# An antibody Fv against a phage head-tail connector protein

The target was a phage head-tail connector protein from Bacillaceae, of a class that helps join the capsid to the tail. The sequence used may represent a single domain.

Target sequence: MEVQQVKDILTIKNDKHDVYLTAVLPLFEEKIKKRANNRFLNKDGTEELPVDLQHTLAKWIEWDMNTKAGLESRRMGDVSYNYDNEMPDFVKRDIAPHRKLRFV

Starting Fv: VH: EVQLQQSGPELVKPGASVKMSCKASGYTSPTDSIHWNKQSHGKSLEWIGYIFPGFGLTGYNHKFKGKATLTVDKSSSTAYMDVRTLTSEDSAVYYCGRRQGPSSIYWGQGTTLTVSS VL: DVLMTQTPLSLPVSLGDQASISCRSSQTLLKYTSETLLEWYLQKPGQSPKLLIYKVSNRASGVPDRFSGSGSGTDFTLKISRVEAEDLGVYYCFQLSLSPSTFGGGTKLEIK

Folding the sequences together gives this model.
Amino acid sequence: MEVQQVKDILTIKNDKHDVYLTAVLPLFEEKIKKRANNRFLNKDGTEELPVDLQHTLAKWIEWDMNTKAGLESRRMGDVSYNYDNEMPDFVKRDIAPHRKLRFV
Amino acid sequence: EVQLQQSGPELVKPGASVKMSCKASGYTSPTDSIHWNKQSHGKSLEWIGYIFPGFGLTGYNHKFKGKATLTVDKSSSTAYMDVRTLTSEDSAVYYCGRRQGPSSIYWGQGTTLTVSS
Amino acid sequence: DVLMTQTPLSLPVSLGDQASISCRSSQTLLKYTSETLLEWYLQKPGQSPKLLIYKVSNRASGVPDRFSGSGSGTDFTLKISRVEAEDLGVYYCFQLSLSPSTFGGGTKLEIK
Repeated sequence: MEVQQVKDILTIKNDKHDVYLTAVLPLFEEKIKKRANNRFLNKDGTEELPVDLQHTLAKWIEWDMNTKAGLESRRMGDVSYNYDNEMPDFVKRDIAPHRKLRFV
Repeated sequence: EVQLQQSGPELVKPGASVKMSCKASGYTSPTDSIHWNKQSHGKSLEWIGYIFPGFGLTGYNHKFKGKATLTVDKSSSTAYMDVRTLTSEDSAVYYCGRRQGPSSIYWGQGTTLTVSS
Repeated sequence: DVLMTQTPLSLPVSLGDQASISCRSSQTLLKYTSETLLEWYLQKPGQSPKLLIYKVSNRASGVPDRFSGSGSGTDFTLKISRVEAEDLGVYYCFQLSLSPSTFGGGTKLEIK
């Protein structure tokens, strides 16, 4: 999935966030593939998320931007959030139909 | 207008640690990032890592993981870099650069670190 | 890691000459974006680097139009149409499309 596809889904018309999107997009995509236990391989060996998960990934990025930006603008003081990049429940729910079983 | 002020030169002994600062003035955005770069005398720049203060997201060049630690104090708009277990190979000018999207980067003046052996 | 190879290492010129600097990446910079985050910097002695070009071909604010960037995939070029004395220094290419972000080795533009 590419940064322009995310911007198209989210209707972002500028490049203000491109450095951030370039940094987080591969991280979030990898987390989806690992949780699905599925690389989503095409016949040519390239990896590609199905269209519904492309939309989910874009919505996850939007959620991350809104949640952390909102926390930043509202917080005054020394309260610490141990906010790792936990996958939201709506993302987990969207991944569930795509999961492949793992056998030992 | 964004300006970056880096902490002054450091002269330290091998085995010590140093903490450098990079203070921004002016308004910041949640998707701004602070990048750190190393330049040894007469050599090219080497990227150390970034921090996105609004997200708490850090990324490191693997060559510097465990060597450098990037943090931020949001209340003072100050980014920090800790460099530990210093050797003479750590002697360099260290730059911070603040990105406001892909078209804009503001560089600090650099912090000269000298590790005497 | 993406290796950024600059050529030439040194480029002697006369004022008014055209200059061309090449930067080659060891792998394509298009993997996660339709727009490559490839930059060019000029560093003068004793100064911080100054951004000249971002996203391959866009001039940063205040950069004269005699500077142009081009390229795609693995091959990128910075051109200076008419070199002026203020253009002398060391030029670096830099990519932040793939982690770790990497600089080229530099090209020194100097008077012949």

Residues were numbered sequentially along each chain; binder residues carry the prefix VH or VL, and unprefixed residues belong to the target. The site centred on a helix bearing Asp18, Val19, Tyr20, Thr22 and Ala23. Around it lay the Asp15–His17 loop, the N-terminal region near Val3, and a helical stretch from Asp64 to Glu72.

All structures and binding outcomes described here were computed, and none was measured. Each mutant was built on, and compared with, the best design so far, termed the baseline.

## The VH and VL loops around the central helix

VH p.Ser29Gly altered a CDR-H1 residue with no persistent target contact, and was predicted to be a neutral change. The glycine made no steady contact either, suggesting that the serine side chain had contributed little. The starting design remained the baseline.

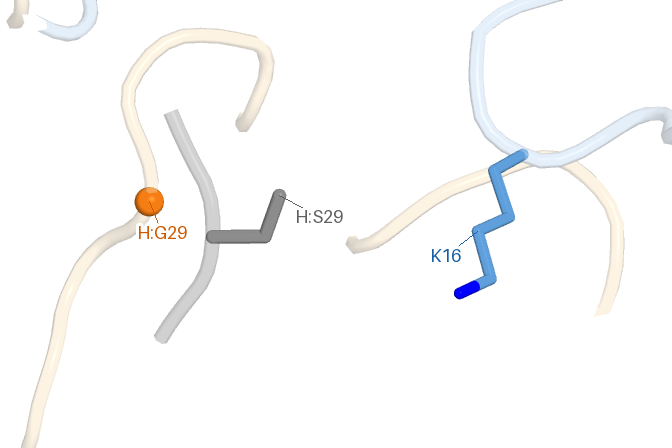
VH p.Ser29Gly near target Lys16, with the old side chain in gray, the new one in orange and target residues in blue. In every panel, a dashed line is a polar contact in that particular model; only those that persist from model to model count as bonds in the text.

VH p.Phe55Leu + VL p.Leu96Ser replaced a CDR-H2 ring lying against Tyr20, Asp64 and Lys68, and a CDR-L3 leucine touching Val19. The predicted interface was worse than that of the baseline. The mutant could not be placed reliably on the target; both mutations reduced nonpolar surface, and either might have been responsible.

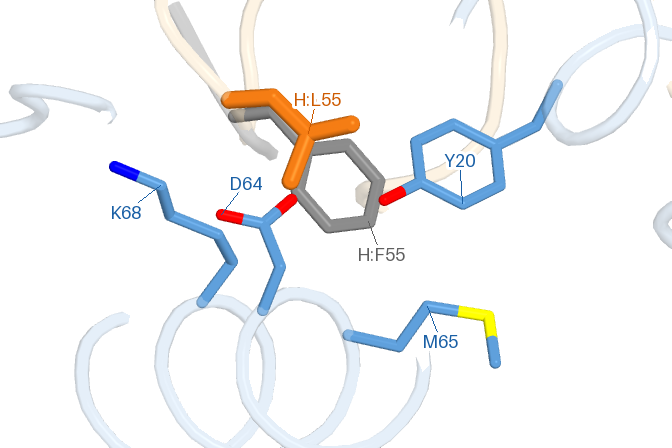
VH p.Phe55Leu with target Tyr20, Asp64, Met65 and Lys68.

VH p.Gly54Pro + VL p.Thr33Arg changed a CDR-H2 glycine that grazed Lys68 and a CDR-L1 threonine resting on Val3. Predicted affinity fell sharply, and no dependable binding mode emerged. Proline may have forbidden a backbone conformation open to glycine, or the long, charged arginine may have fitted poorly beside the valine.

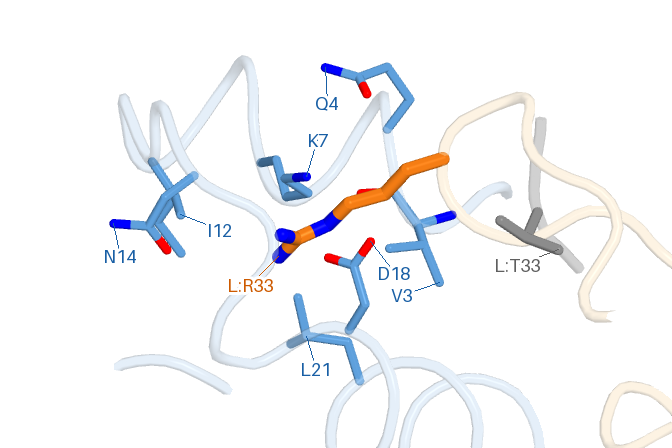
VL p.Thr33Arg laid onto the baseline pose, with target residues including Val3, Gln4, Lys7 and Asp18.

VH p.Thr31Ser + VH p.Arg99Ser shortened two side chains. The CDR-H1 threonine had hydrogen-bonded to His17 and touched Tyr20, while the CDR-H3 arginine had lain against Val19. This mutant was expected to bind less avidly than the baseline, and its orientation was uncertain. Serine offered a hydroxyl but lacked the threonine methyl and the long aliphatic stem of arginine, so lost packing was a plausible cause.

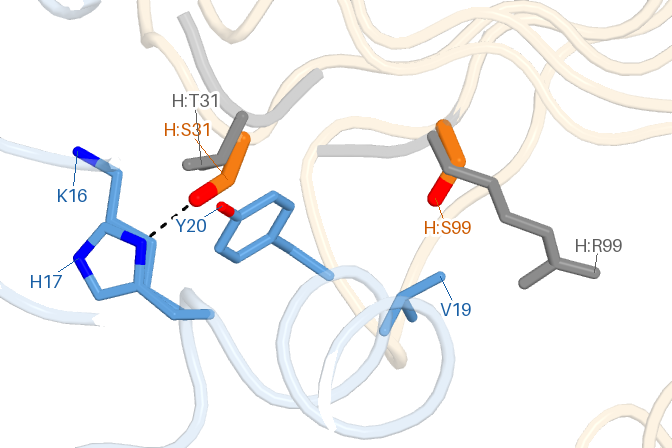
VH p.Thr31Ser + VH p.Arg99Ser with target Lys16, His17, Val19 and Tyr20.

VL p.Tyr32Leu + VL p.Leu96Ala involved the leucine beside Val19 and a CDR-L1 tyrosine that contacted Pro26 and formed a main-chain hydrogen bond with Val3. Introducing the pair decreased predicted affinity and left the complex poorly defined. Leucine could in principle have kept a main-chain bond, so the smaller side chains at one or both positions seemed the likelier explanation.

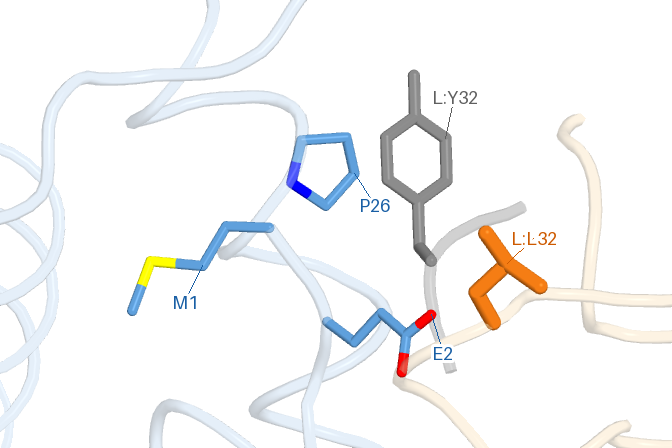
VL p.Tyr32Leu laid onto the baseline pose, with target Met1, Glu2 and Pro26.

## CDR-H3 and CDR-L3

VH p.Gly101Tyr + VL p.Leu96Gln altered a CDR-H3 glycine in marginal contact with Lys16 and Val19, together with the leucine that touched Val19. The model rated this a probably worse binder and gave it no trustworthy pose. The tyrosine may have crowded the loop, or glutamine may have been too polar for the valine. VL Leu96 was never mutated alone, so its own contribution stayed unresolved.

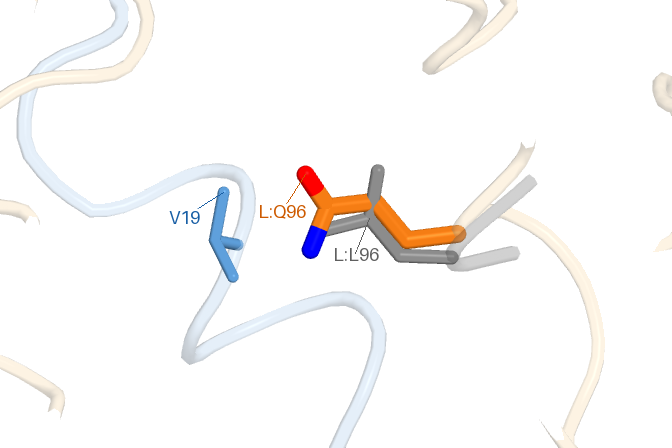
VL p.Leu96Gln with target Val19.

VH p.Pro102Asn + VL p.Ser97Thr replaced a CDR-H3 proline set against Asp15 and Lys16, and a CDR-L3 serine that only brushed Thr22. The computed interface was poorer than the baseline's. Without a reliable structure, contacts could not explain the result, although removing proline might have loosened CDR-H3. The starting design was still the baseline.

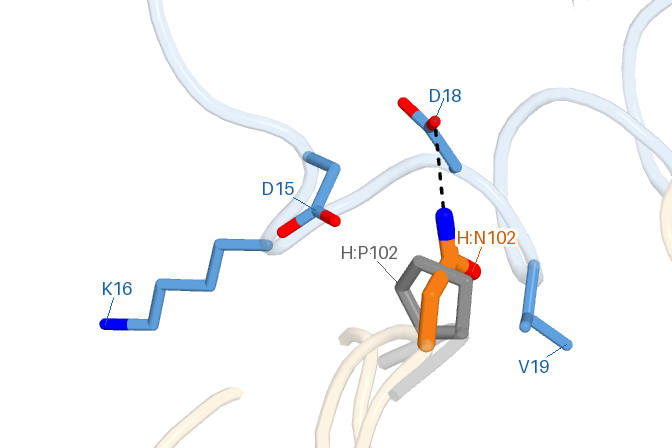
VH p.Pro102Asn with target Asp15, Lys16, Asp18 and Val19.

## CDR-H2 and CDR-L1

VH p.Phe55Met + VH p.Gly56Asn changed the ring that met Tyr20, Asp64 and Lys68, and the adjacent glycine, which had no steady partner. Predicted affinity rose greatly, and this mutant became the baseline. VH Met55 kept the earlier contacts, reached Met65 and donated or accepted a backbone hydrogen bond with Lys68. VH Asn56 only skimmed Asp84, but VH Leu57 now lay against Tyr20. The flexible, unbranched methionine may have fitted this surface more closely than a rigid ring, while asparagine may have reshaped the loop; the gain could not be assigned to either alone.

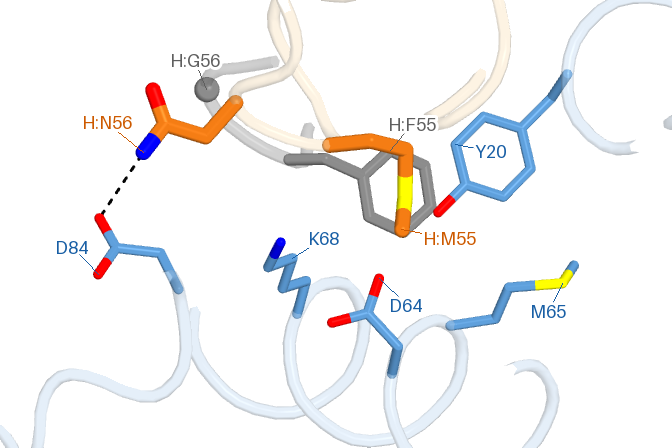
VH p.Phe55Met + VH p.Gly56Asn with target Tyr20, Asp64, Met65, Lys68 and Asp84.

VL p.Glu35Ser replaced a CDR-L1 glutamate that sat near Asp18, a residue of the same charge. The mutant was expected to bind more avidly than the baseline and was carried forward. The serine contacted Val3, VL Leu30 met Glu2, the backbone of VL Lys31 hydrogen-bonded to Glu2, and VH Pro30 touched Ala69. VL Tyr32 lost its main-chain bond with Val3, and VL Leu96 left Val19. Relief of electrostatic repulsion probably allowed CDR-L1 to settle against the acidic N-terminal region.

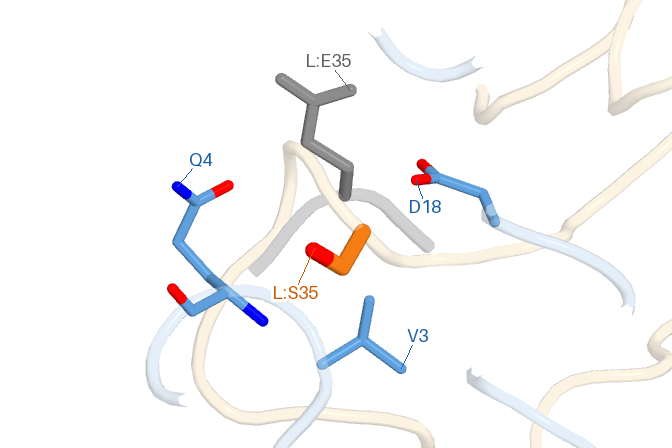
VL p.Glu35Ser with target Val3, Gln4 and Asp18.

VH p.Phe52Tyr added a hydroxyl to a CDR-H2 ring that spanned Val19, Tyr20 and Ala23. Introducing it greatly decreased predicted affinity. The tyrosine retained only Tyr20; VH Leu57 lost its contact there, and the backbone bonds from VL Lys31 and VL Tyr32 to Glu2 disappeared, although VH Pro102 gained Lys16. This nonpolar patch apparently offered the hydroxyl neither room nor a partner, and the disturbance seemed to extend to VL.

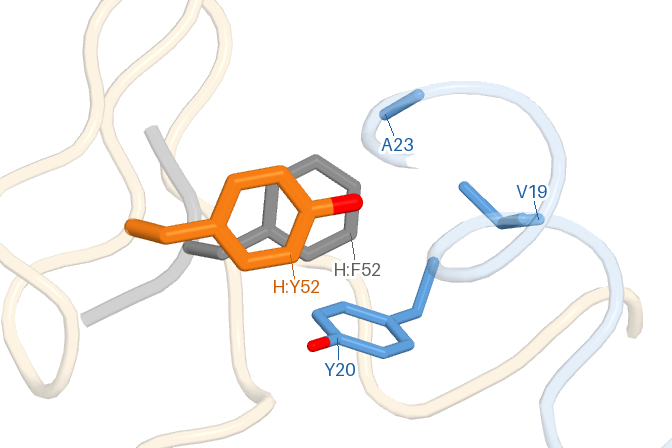
VH p.Phe52Tyr with target Val19, Tyr20 and Ala23.

VH p.Phe52Gly + VH p.Gly54Lys removed the same ring and enlarged a glycine lying at the fringe of Lys68 and Glu72. The result was predicted to be a much worse binder, with no well-defined complex. Loss of the ring's nonpolar contacts would be consistent with the tyrosine mutant, but a lysine in place of glycine might also have strained the loop or repelled Lys68.

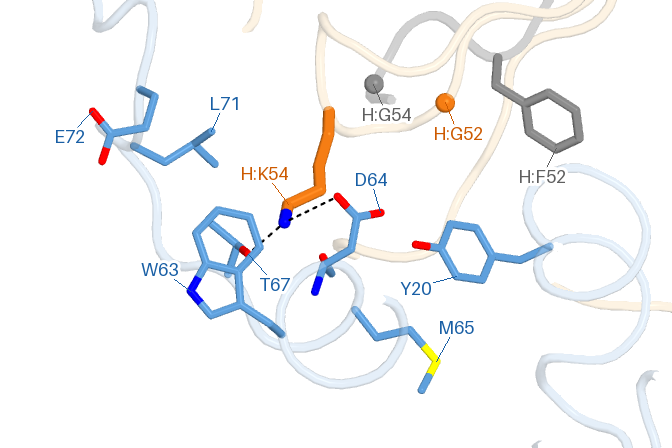
VH p.Phe52Gly + VH p.Gly54Lys with target residues including Tyr20, Asp64, Met65 and Glu72.

VL p.Leu30Phe enlarged a CDR-L1 side chain in contact with Glu2. The predicted interface was about as good as that of the baseline, which was retained. Phenylalanine kept the Glu2 contact, VL Ser34 rested against Gln4, VL Leu96 returned to Val19, and VL Ser35 exchanged its Val3 contact for a hydrogen bond to Glu2. This edge appeared able to accommodate either nonpolar residue.

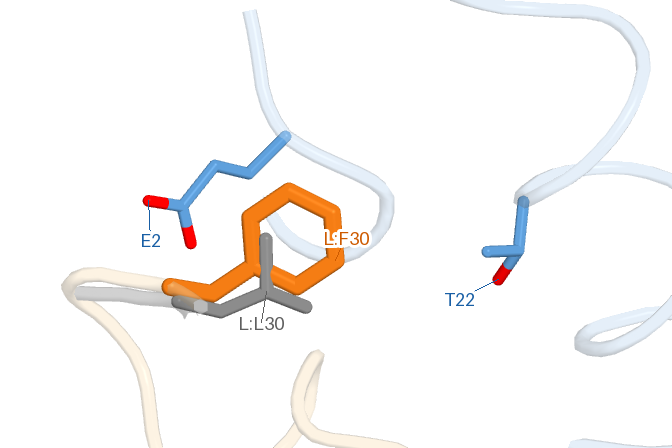
VL p.Leu30Phe with target Glu2 and Thr22.

VH p.Met55Phe + VL p.Ser35Asp changed the methionine that met Tyr20, Asp64, Met65 and Lys68, and the serine beside Val3. Computed affinity fell steeply. Phenylalanine touched the same residues but lacked the backbone bond to Lys68, and VH Leu57 left Tyr20. The aspartate hydrogen-bonded to the Gln4 backbone, yet lay close to both Glu2 and Asp18. VL Leu30 and the VL Tyr32 backbone lost their hold on Glu2, while VL Leu96 regained Val19. Renewed repulsion and a poorer CDR-H2 fit could both have contributed.

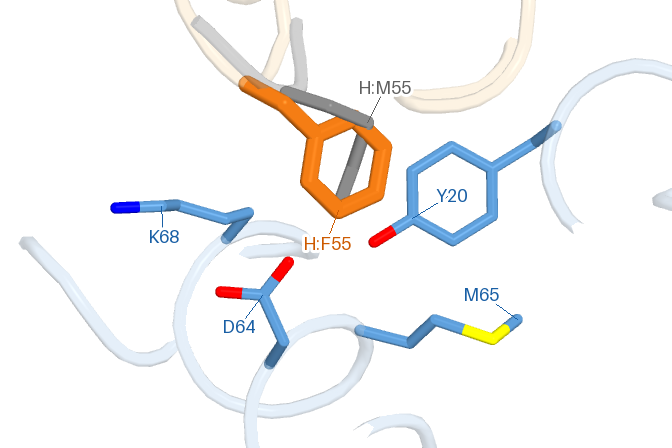
VH p.Met55Phe with target Tyr20, Asp64, Met65 and Lys68.

VH p.Met55Ile + VL p.Leu30Phe altered that methionine again, along with the leucine touching Glu2. The mutant was expected to bind far less avidly than the baseline. Isoleucine kept Tyr20 and Lys68 but lost Asp64, Met65 and the backbone bond, and VH Leu57 again left Tyr20. VL Phe30 reached Glu2, Val3 and Thr22, and contacts were added at Lys16 and Val19, without compensating. Because VL p.Leu30Phe alone had been neutral, the shorter, β-branched isoleucine was the probable cause.

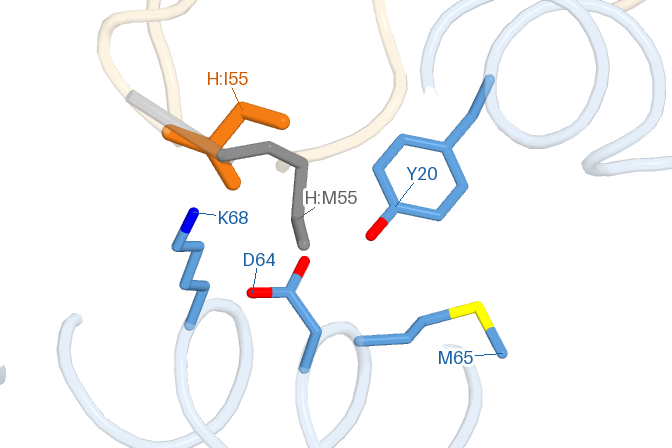
VH p.Met55Ile with target Tyr20, Asp64, Met65 and Lys68.

## The CDR-H1 edge

VH p.Pro30Val replaced a proline resting against Ala69. Introducing it left predicted affinity essentially unchanged, and it was not carried forward. Valine kept Ala69 and also touched Lys68, suggesting that either compact nonpolar side chain sufficed.

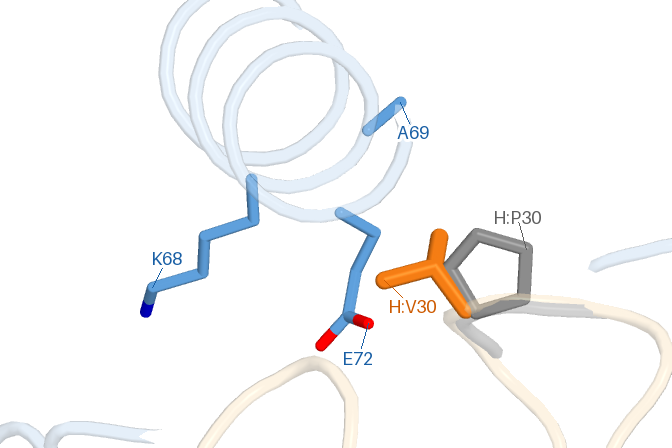
VH p.Pro30Val with target Lys68, Ala69 and Glu72.

VH p.Ser29Tyr enlarged a serine that, in this baseline, lay in faint contact with Lys16 and His17. It was predicted to be a neutral change and was not retained. The tyrosine merely grazed Lys16, and a new hydrogen bond from VH Asn56 to the Tyr83 backbone brought no evident benefit. With glycine also tolerated, this position probably lay outside the working interface.

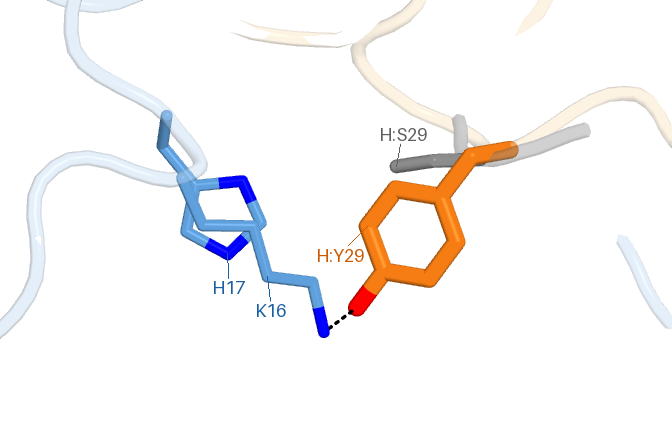
VH p.Ser29Tyr with target Lys16 and His17.

## The interface as a whole

The best design carried VH p.Phe55Met + VH p.Gly56Asn + VL p.Glu35Ser. It was predicted to bind far better than the starting Fv, and its interface was modelled with confidence.

Final Fv: VH: EVQLQQSGPELVKPGASVKMSCKASGYTSPTDSIHWNKQSHGKSLEWIGYIFPGMNLTGYNHKFKGKATLTVDKSSSTAYMDVRTLTSEDSAVYYCGRRQGPSSIYWGQGTTLTVSS VL: DVLMTQTPLSLPVSLGDQASISCRSSQTLLKYTSSTLLEWYLQKPGQSPKLLIYKVSNRASGVPDRFSGSGSGTDFTLKISRVEAEDLGVYYCFQLSLSPSTFGGGTKLEIK

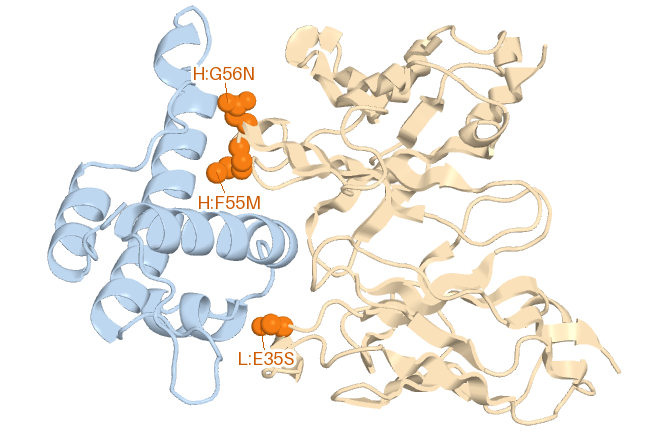
The final complex, with the target in pale blue, the binder in pale orange and side chains that differ from the start as orange spheres.

The predictions favored a nonpolar core over Val19, Tyr20 and Ala23, with phenylalanine at VH 52; even an added hydroxyl was costly. At VH 55 they favored long, unbranched methionine, accompanied by VH Asn56, reaching from Tyr20 to Asp64, Met65 and Lys68 while VH Leu57 also covered Tyr20. Mutants with leucine, isoleucine or restored phenylalanine there all fared worse, though each carried a second mutation.

On the acidic side, the predictions favored a small, neutral residue at VL 35, with CDR-L1 hydrogen-bonded to Glu2 and Gln4, and the unmutated VL Lys55 forming salt bridges with Asp15 and Asp18. VH Thr31 at His17, VH Arg99 at Val19 and VH Pro102 at Asp15 were best left in place, as was VH Gly54, although the evidence came only from paired mutations. VH 29, VH 30 and VL 30 tolerated the substitutions tried. Above all, the predictions argued against a carboxylate near Glu2 and Asp18, a polar or missing ring at VH 52, and β-branching at VH 55.